The surface covered by the binder lay on a DUF937 domain-containing protein from bacteria. It was formed by the helices near the C-terminus, together with a helix end and an adjoining loop from the middle of the chain. Nothing described here was measured: every structure and every effect on binding was predicted.

The target sequence: MDWMQIIKIGAEYIQNNDDESTTGIDVENITQALQGVLGGEGGSIDITSLIAKAQSGGLMEIVSSWIGSGENAPIDPDTVTQLVSNDKVQQLAQQLGISQESAKKALADALPAVVDQATNEDPSLAEQLLSQVGGLQGAMDMIKKLF

The starting nanobody: QVQLQESGGGLVQAGGSLRLSCAASGNTFSINVMGWYRQAPGKERELVASIWRLGTTYYADSVKGRFTISRDNAKNTVYLQMNSLKPEDTAVYYCAAFEFRYEGGRYILLPNGHYWGQGTQVTVSS

Modelled complex:
Amino acid sequence: MDWMQIIKIGAEYIQNNDDESTTGIDVENITQALQGVLGGEGGSIDITSLIAKAQSGGLMEIVSSWIGSGENAPIDPDTVTQLVSNDKVQQLAQQLGISQESAKKALADALPAVVDQATNEDPSLAEQLLSQVGGLQGAMDMIKKLF
Amino acid sequence: QVQLQESGGGLVQAGGSLRLSCAASGNTFSINVMGWYRQAPGKERELVASIWRLGTTYYADSVKGRFTISRDNAKNTVYLQMNSLKPEDTAVYYCAAFEFRYEGGRYILLPNGHYWGQGTQVTVSS
């Protein structure tokens, strides 16, 4: 599975959300804009940045829910800015011609699916994220979600 | 290397009980947790219960109150007491063991630090 296919999955969540600003945009345009916001160097998710932001924002439980089987915990649009910098939110809004509030919602809808799919395709990313939960809970999450 | 040997599976009527055993042998120094997974035909494997070296336990919601996991550290053996069995409990049950390193407040799974038994069939007839 290549990274652009994973990003396209996230873009489909945006195109099918309940925001008329984004549901009318061609999915390929959303995919390209989303890649510019979520892609790290080398054309993959920037897992180091995600971990750091989730830790500093106290969001590791939410982010760890996006790994493995089970339902992804939702993240609200205002909280998603703790995982994706405001500069990236503004970049998405500009590229799609939408408000910053619609860009936050788009990221809140897409990010869980992108992380879920990326960690499903690359177990080392899942292990990196789960190892940062810490303590006994982190190890419990590993044996529940990776096996 | 660690080897896991399961025993205790079989056929039982609904409402009955079985006790599974899993003996670990080999270099078990780094094993922090042992547990039981199960897989029914056509379903994903799921963690049923686990027990940590210091005694902390986990149970899947579907078995809470009916199953009890316990450990005899001297024998490196884990037991799963299964009471009030239902047809939905029918599956192959696998013992598993995991090696973690504890560092800086975190558990880190060791490379290739997971071990599995061959599985034992549990069949619950109605």

Residues were numbered sequentially along each chain, without an antibody numbering scheme. The starting design, which could not be placed on the target with confidence, served as the first reference.

The first step, Arg106 to Lys in the binder's CDR3, left predicted binding about the same. The swap kept a positive charge on a flexible side chain. Neither version had a reliable pose, and the reference stayed.

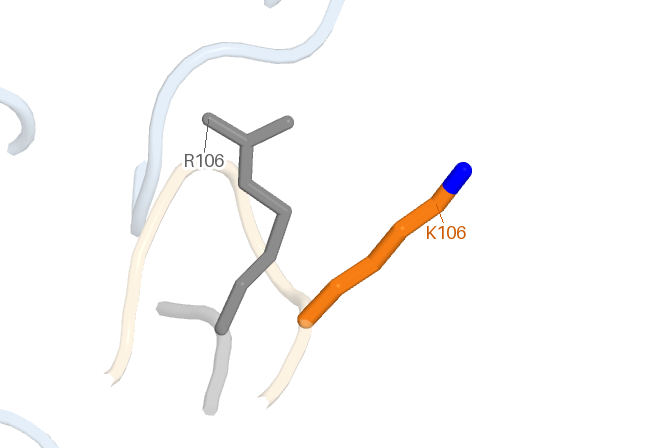
Arg106 to Lys, with the old binder laid onto the new pose, the old side chain gray and the new one orange; target residues, blue in these close-ups, are too distant to appear. Here and below, any dashes link polar atoms that lie close in one sampled model; a bond that most other predictions lack is treated as absent in the text.

Phe100 to Trp, also in CDR3, was expected to hurt and was dropped. It enlarged the aromatic ring system, but with the complex uncertain before and after, no particular clash could be blamed.

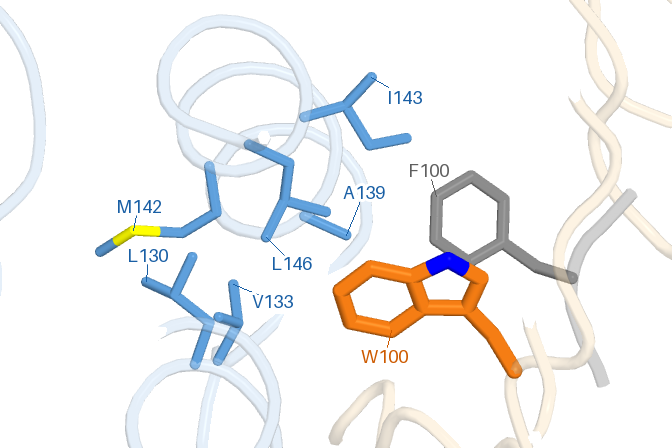
Phe100 to Trp, with target residues including Leu130, Ala139 and Ile143.

In CDR2, Thr56 to Tyr came out level in the prediction. Putting a large phenol in place of a small polar side chain left the pose unresolved, and threonine stayed.

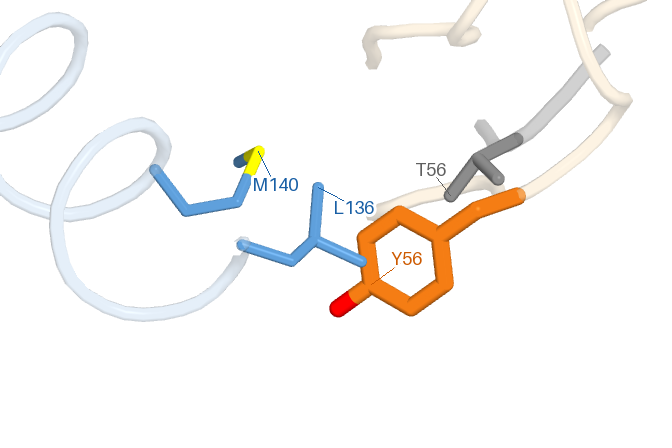
Thr56 to Tyr, with the target's Leu136 and Met140.

With Phe98 to Pro, near the start of CDR3, computed binding went down. Proline removes both the aromatic ring and the backbone NH, and it restricts the chain. Any of these might have mattered, though there were no dependable contacts to consult.

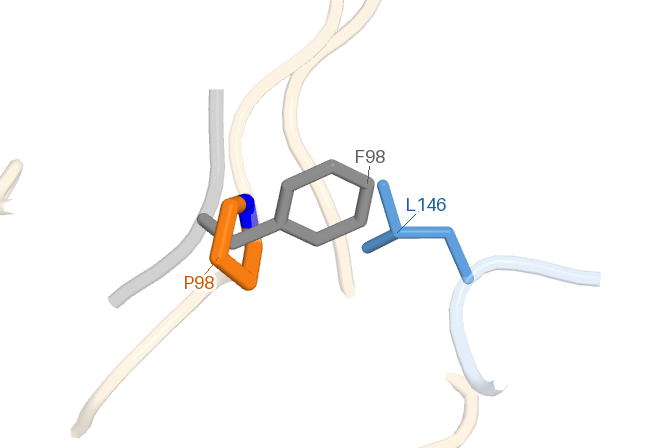
Phe98 to Pro, with the old binder laid onto the new pose and the target's Leu146.

Leu109 to Lys, further along CDR3, came out behind in the prediction. A charge replaced a hydrophobic side chain, but without a settled pose it was unclear whether the cost arose at the interface or within the nanobody.

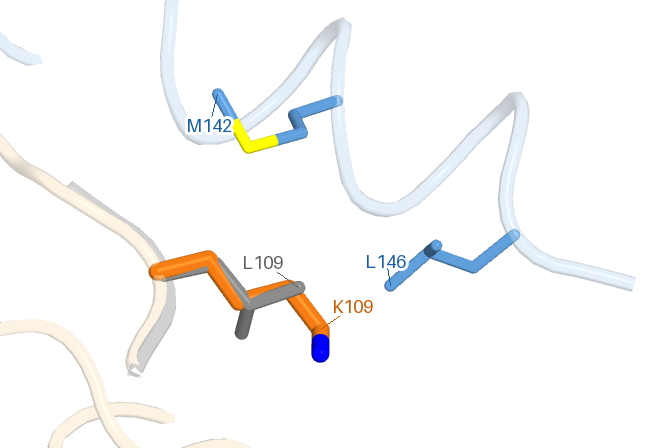
Leu109 to Lys, with the old binder laid onto the new pose and the target's Met142 and Leu146.

The design carrying Ser50 to Arg, at the start of CDR2, was predicted to bind worse. The long, charged side chain may have been hard to accommodate where serine had been, although neither model was firm enough to show it.

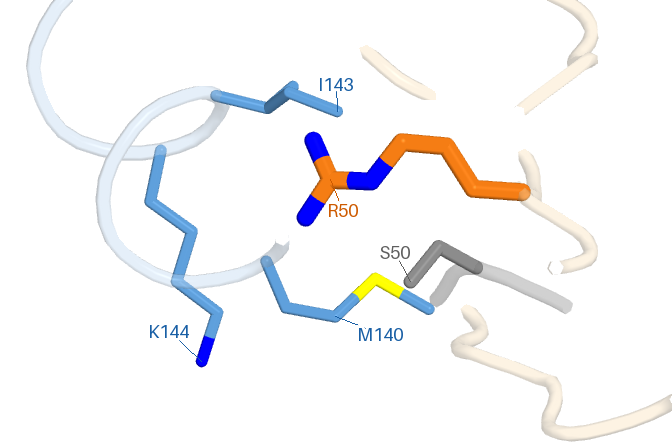
Ser50 to Arg, with the target's Met140, Ile143 and Lys144.

Tyr58 to Asp, at the other end of CDR2, made little difference to computed binding. Trading the ring for a short acid left the placement in doubt, so the tie said little about this position.

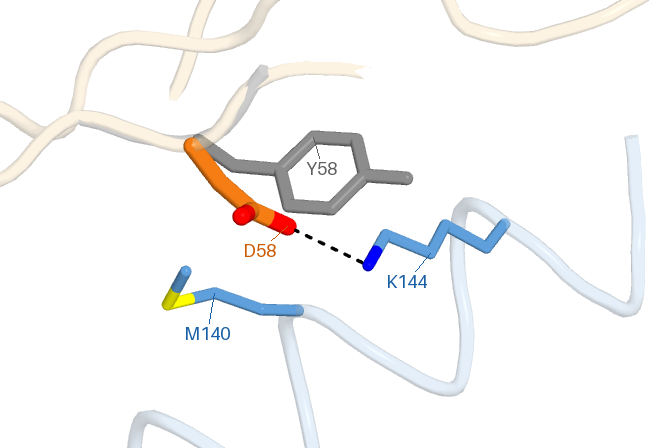
Tyr58 to Asp, with the old binder laid onto the new pose and the target's Met140 and Lys144.

Thr56 to Ser was expected neither to help nor to hurt. This CDR2 position had now taken a larger and a smaller side chain with little effect, in both cases without a trustworthy pose.

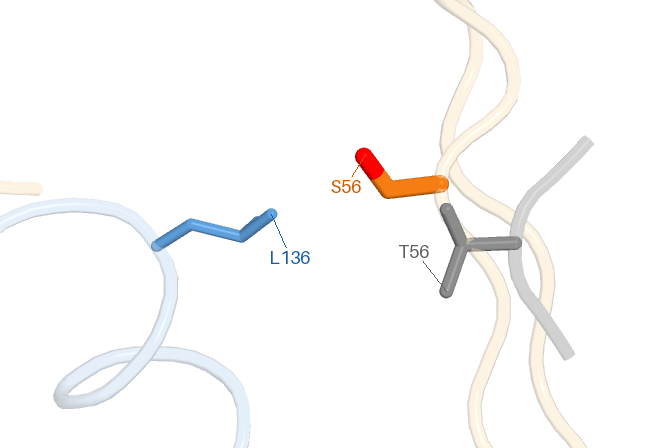
Thr56 to Ser, with the target's Leu136.

Phe100 to Val came out behind in the prediction. As tryptophan had also lost, phenylalanine perhaps offered the most suitable size, though the uncertain models could not confirm that. The starting design remained the reference.

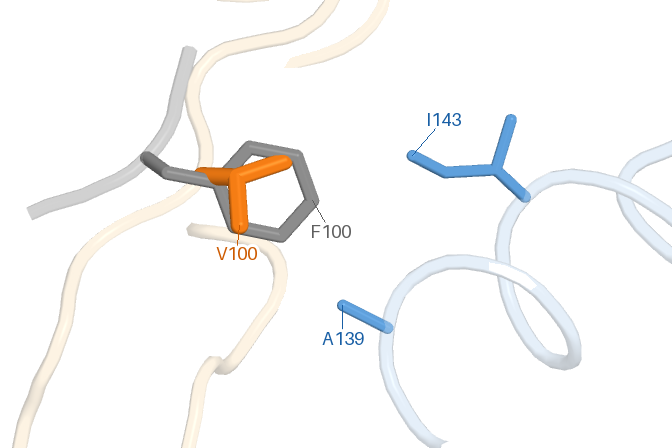
Phe100 to Val, with the old binder laid onto the new pose and the target's Ala139 and Ile143.

With Tyr102 to Leu in CDR3, the design was predicted to bind far better. Where the tyrosine version had no reliable placement, this one docked confidently. Leu102 rested against the target's Ile67, Gly68 and Leu130, and its backbone hydrogen-bonded with the target's Ser69, including a main-chain pairing. The branched aliphatic side chain probably fitted between loop and helix in a way the longer, flat phenol could not. This design became the reference.

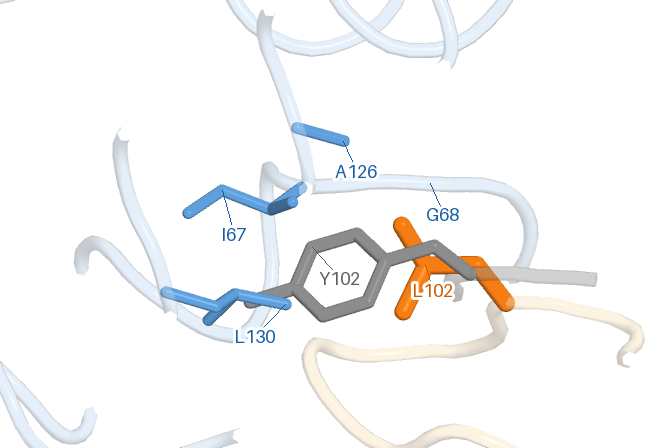
Tyr102 to Leu, with the old binder laid onto the new pose and the target's Ile67, Gly68, Ala126 and Leu130.

Next door, Glu103 to Asp sent computed binding down sharply. The glutamate had lain against the target's Ser69, and with aspartate the complex could no longer be placed confidently. Since the charge was unchanged, reach or local backbone preference may have mattered, but that modest contact did not explain so large a loss. Glutamate stayed.

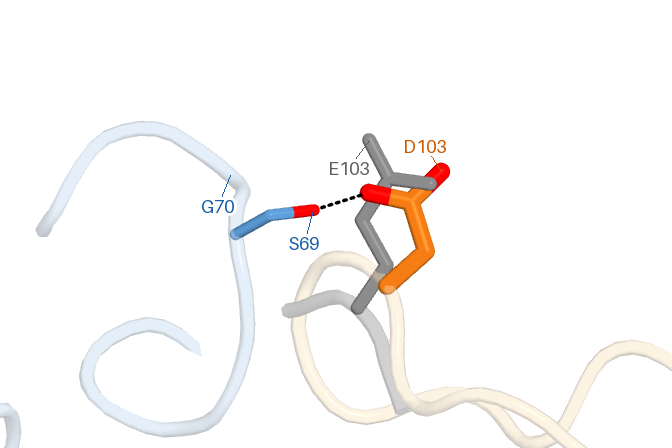
Glu103 to Asp, with the target's Ser69 and Gly70.

Leu102 to Phe was expected to hurt badly. Leucine's packing on the target's Ile67, Gly68 and Leu130 gave way to an uncertain pose, much as with the original tyrosine. Phenylalanine lacks the hydroxyl, so the likely difficulty in both cases was the bulk and shape of the ring. Leucine was kept.

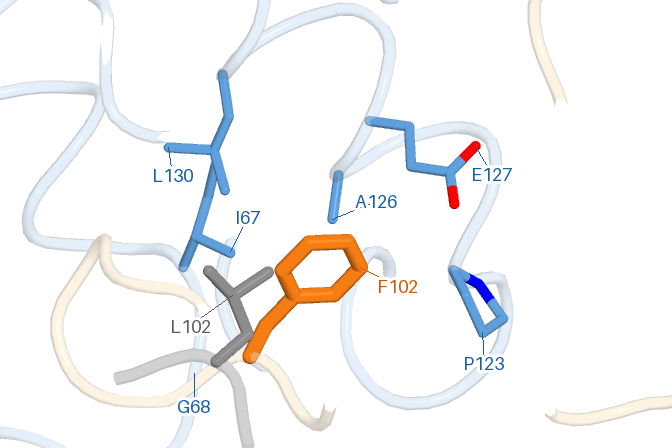
Leu102 to Phe, with target residues including Ile67, Gly68 and Leu130.

In CDR1, Phe29 to Leu came out far behind in the prediction. The phenylalanine had packed against the target's Pro123, and the leucine variant had no dependable pose. Aromatic rings stack well on proline, and this ring may also have supported CDR1 itself. The reference was unchanged.

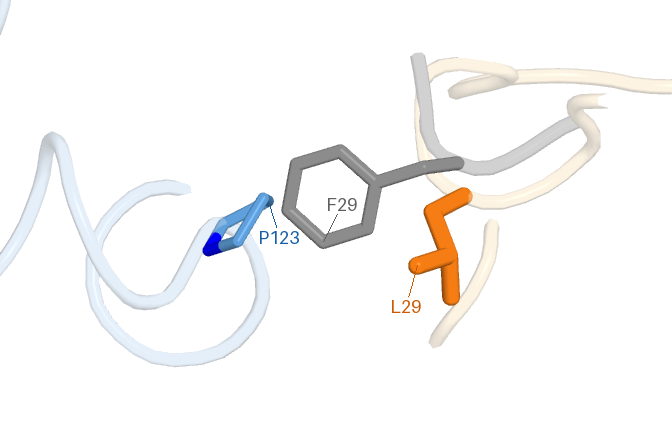
Phe29 to Leu, with the target's Pro123.

With Leu54 to Ala in CDR2, computed binding went up. Leucine had touched the target's Ser124, Glu127 and Gln128. Alanine gave up Gln128 but kept the rest, including the hydrogen bond from its backbone to Glu127, while the binder's Arg53 gained contact with Ser124. A large hydrophobic group probably offered little on this polar helix face, and trimming it may have let CDR2 settle closer. This design became the reference.

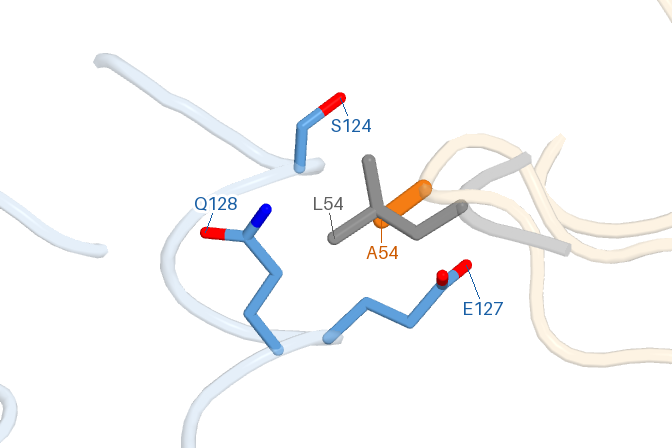
Leu54 to Ala, with the target's Ser124, Glu127 and Gln128.

Ser50 to Thr left the design predicted to bind about as well as the reference. Serine had only grazed the target's Met140 and Ile143. Threonine packed against Met140, and the binder's Val33 now reached Ile143, yet the added contact brought no clear benefit. Serine stayed.

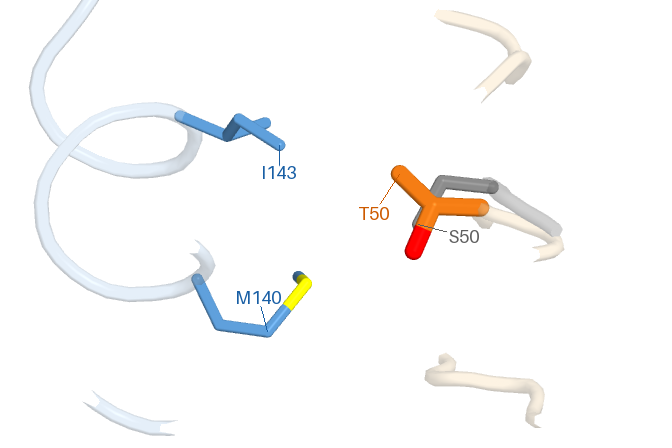
Ser50 to Thr, with the target's Met140 and Ile143.

Gly104 to Arg in CDR3 was expected to help. Glycine had made main-chain hydrogen bonds with the target's Ile67 and Ser69. Arginine kept these, lay against the target's Ser65 and Gly70, and hydrogen-bonded to the backbone of its Glu71. The long side chain apparently extended the hold on this loop, without any salt bridge appearing. The swap was kept.

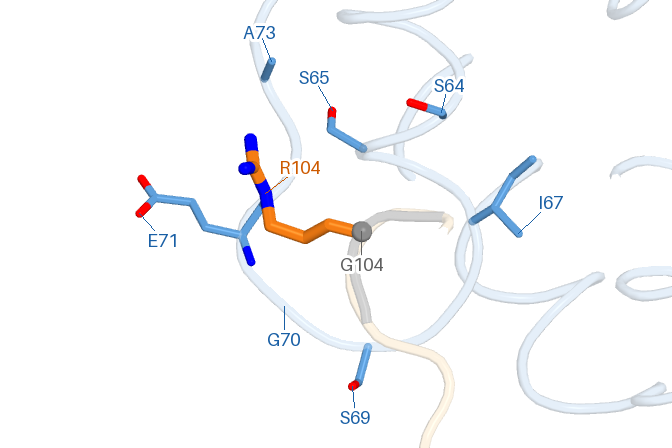
Gly104 to Arg, with target residues including Ser65, Ile67, Ser69, Gly70 and Glu71.

The best design overall therefore carried Tyr102 to Leu, Leu54 to Ala and Gly104 to Arg. It had a confidently modelled interface and was predicted to bind far better than the start.

Its sequence: QVQLQESGGGLVQAGGSLRLSCAASGNTFSINVMGWYRQAPGKERELVASIWRAGTTYYADSVKGRFTISRDNAKNTVYLQMNSLKPEDTAVYYCAAFEFRLERGRYILLPNGHYWGQGTQVTVSS

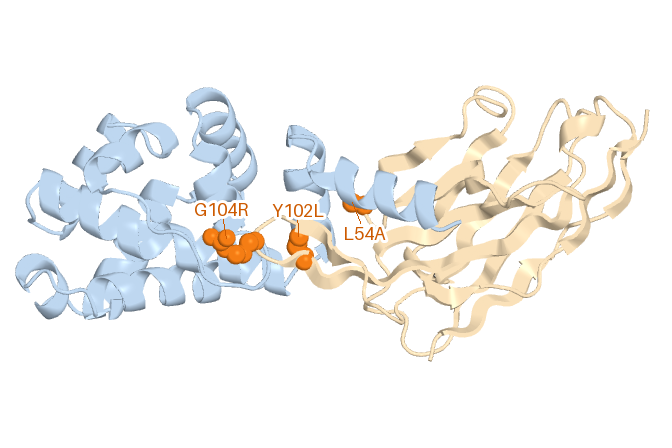
The whole final complex, with the target pale blue, the binder pale orange and the side chains that differ from the start as orange spheres.

On this target, the predictions favored a CDR3 that paired its backbone with the stretch from Ser64 to Ser69, through binder residues Leu102, Arg104 and Gly105. Position 102 called for a branched aliphatic side chain against the target's Ile67 and Leu130, and position 104 benefited from a long one able to hydrogen-bond to the target's backbone. Elsewhere the preference was for glutamate at binder position 103, phenylalanine at 29, and a small residue at 54 beside the target's polar Ser124 and Glu127.

The target's hydrophobic C-terminal surface was covered largely by aromatic residues of the binder. Trp52 and Tyr107 lay over its Leu136 and Ala139, Tyr58 over Met140, and Phe98 and Phe100 over Ile143. The framework joined in, with the binder's Tyr37 and Leu47 at Ile143 and its Arg45 and Trp116 at Phe147, although most of these contacts were never tested by a swap.

The predictions argued most strongly against an aromatic ring at binder position 102, aspartate at 103 and leucine at 29. On weaker evidence, from designs with uncertain poses, they also disfavored tryptophan or valine at 100, proline at 98, arginine at 50 and lysine at 109.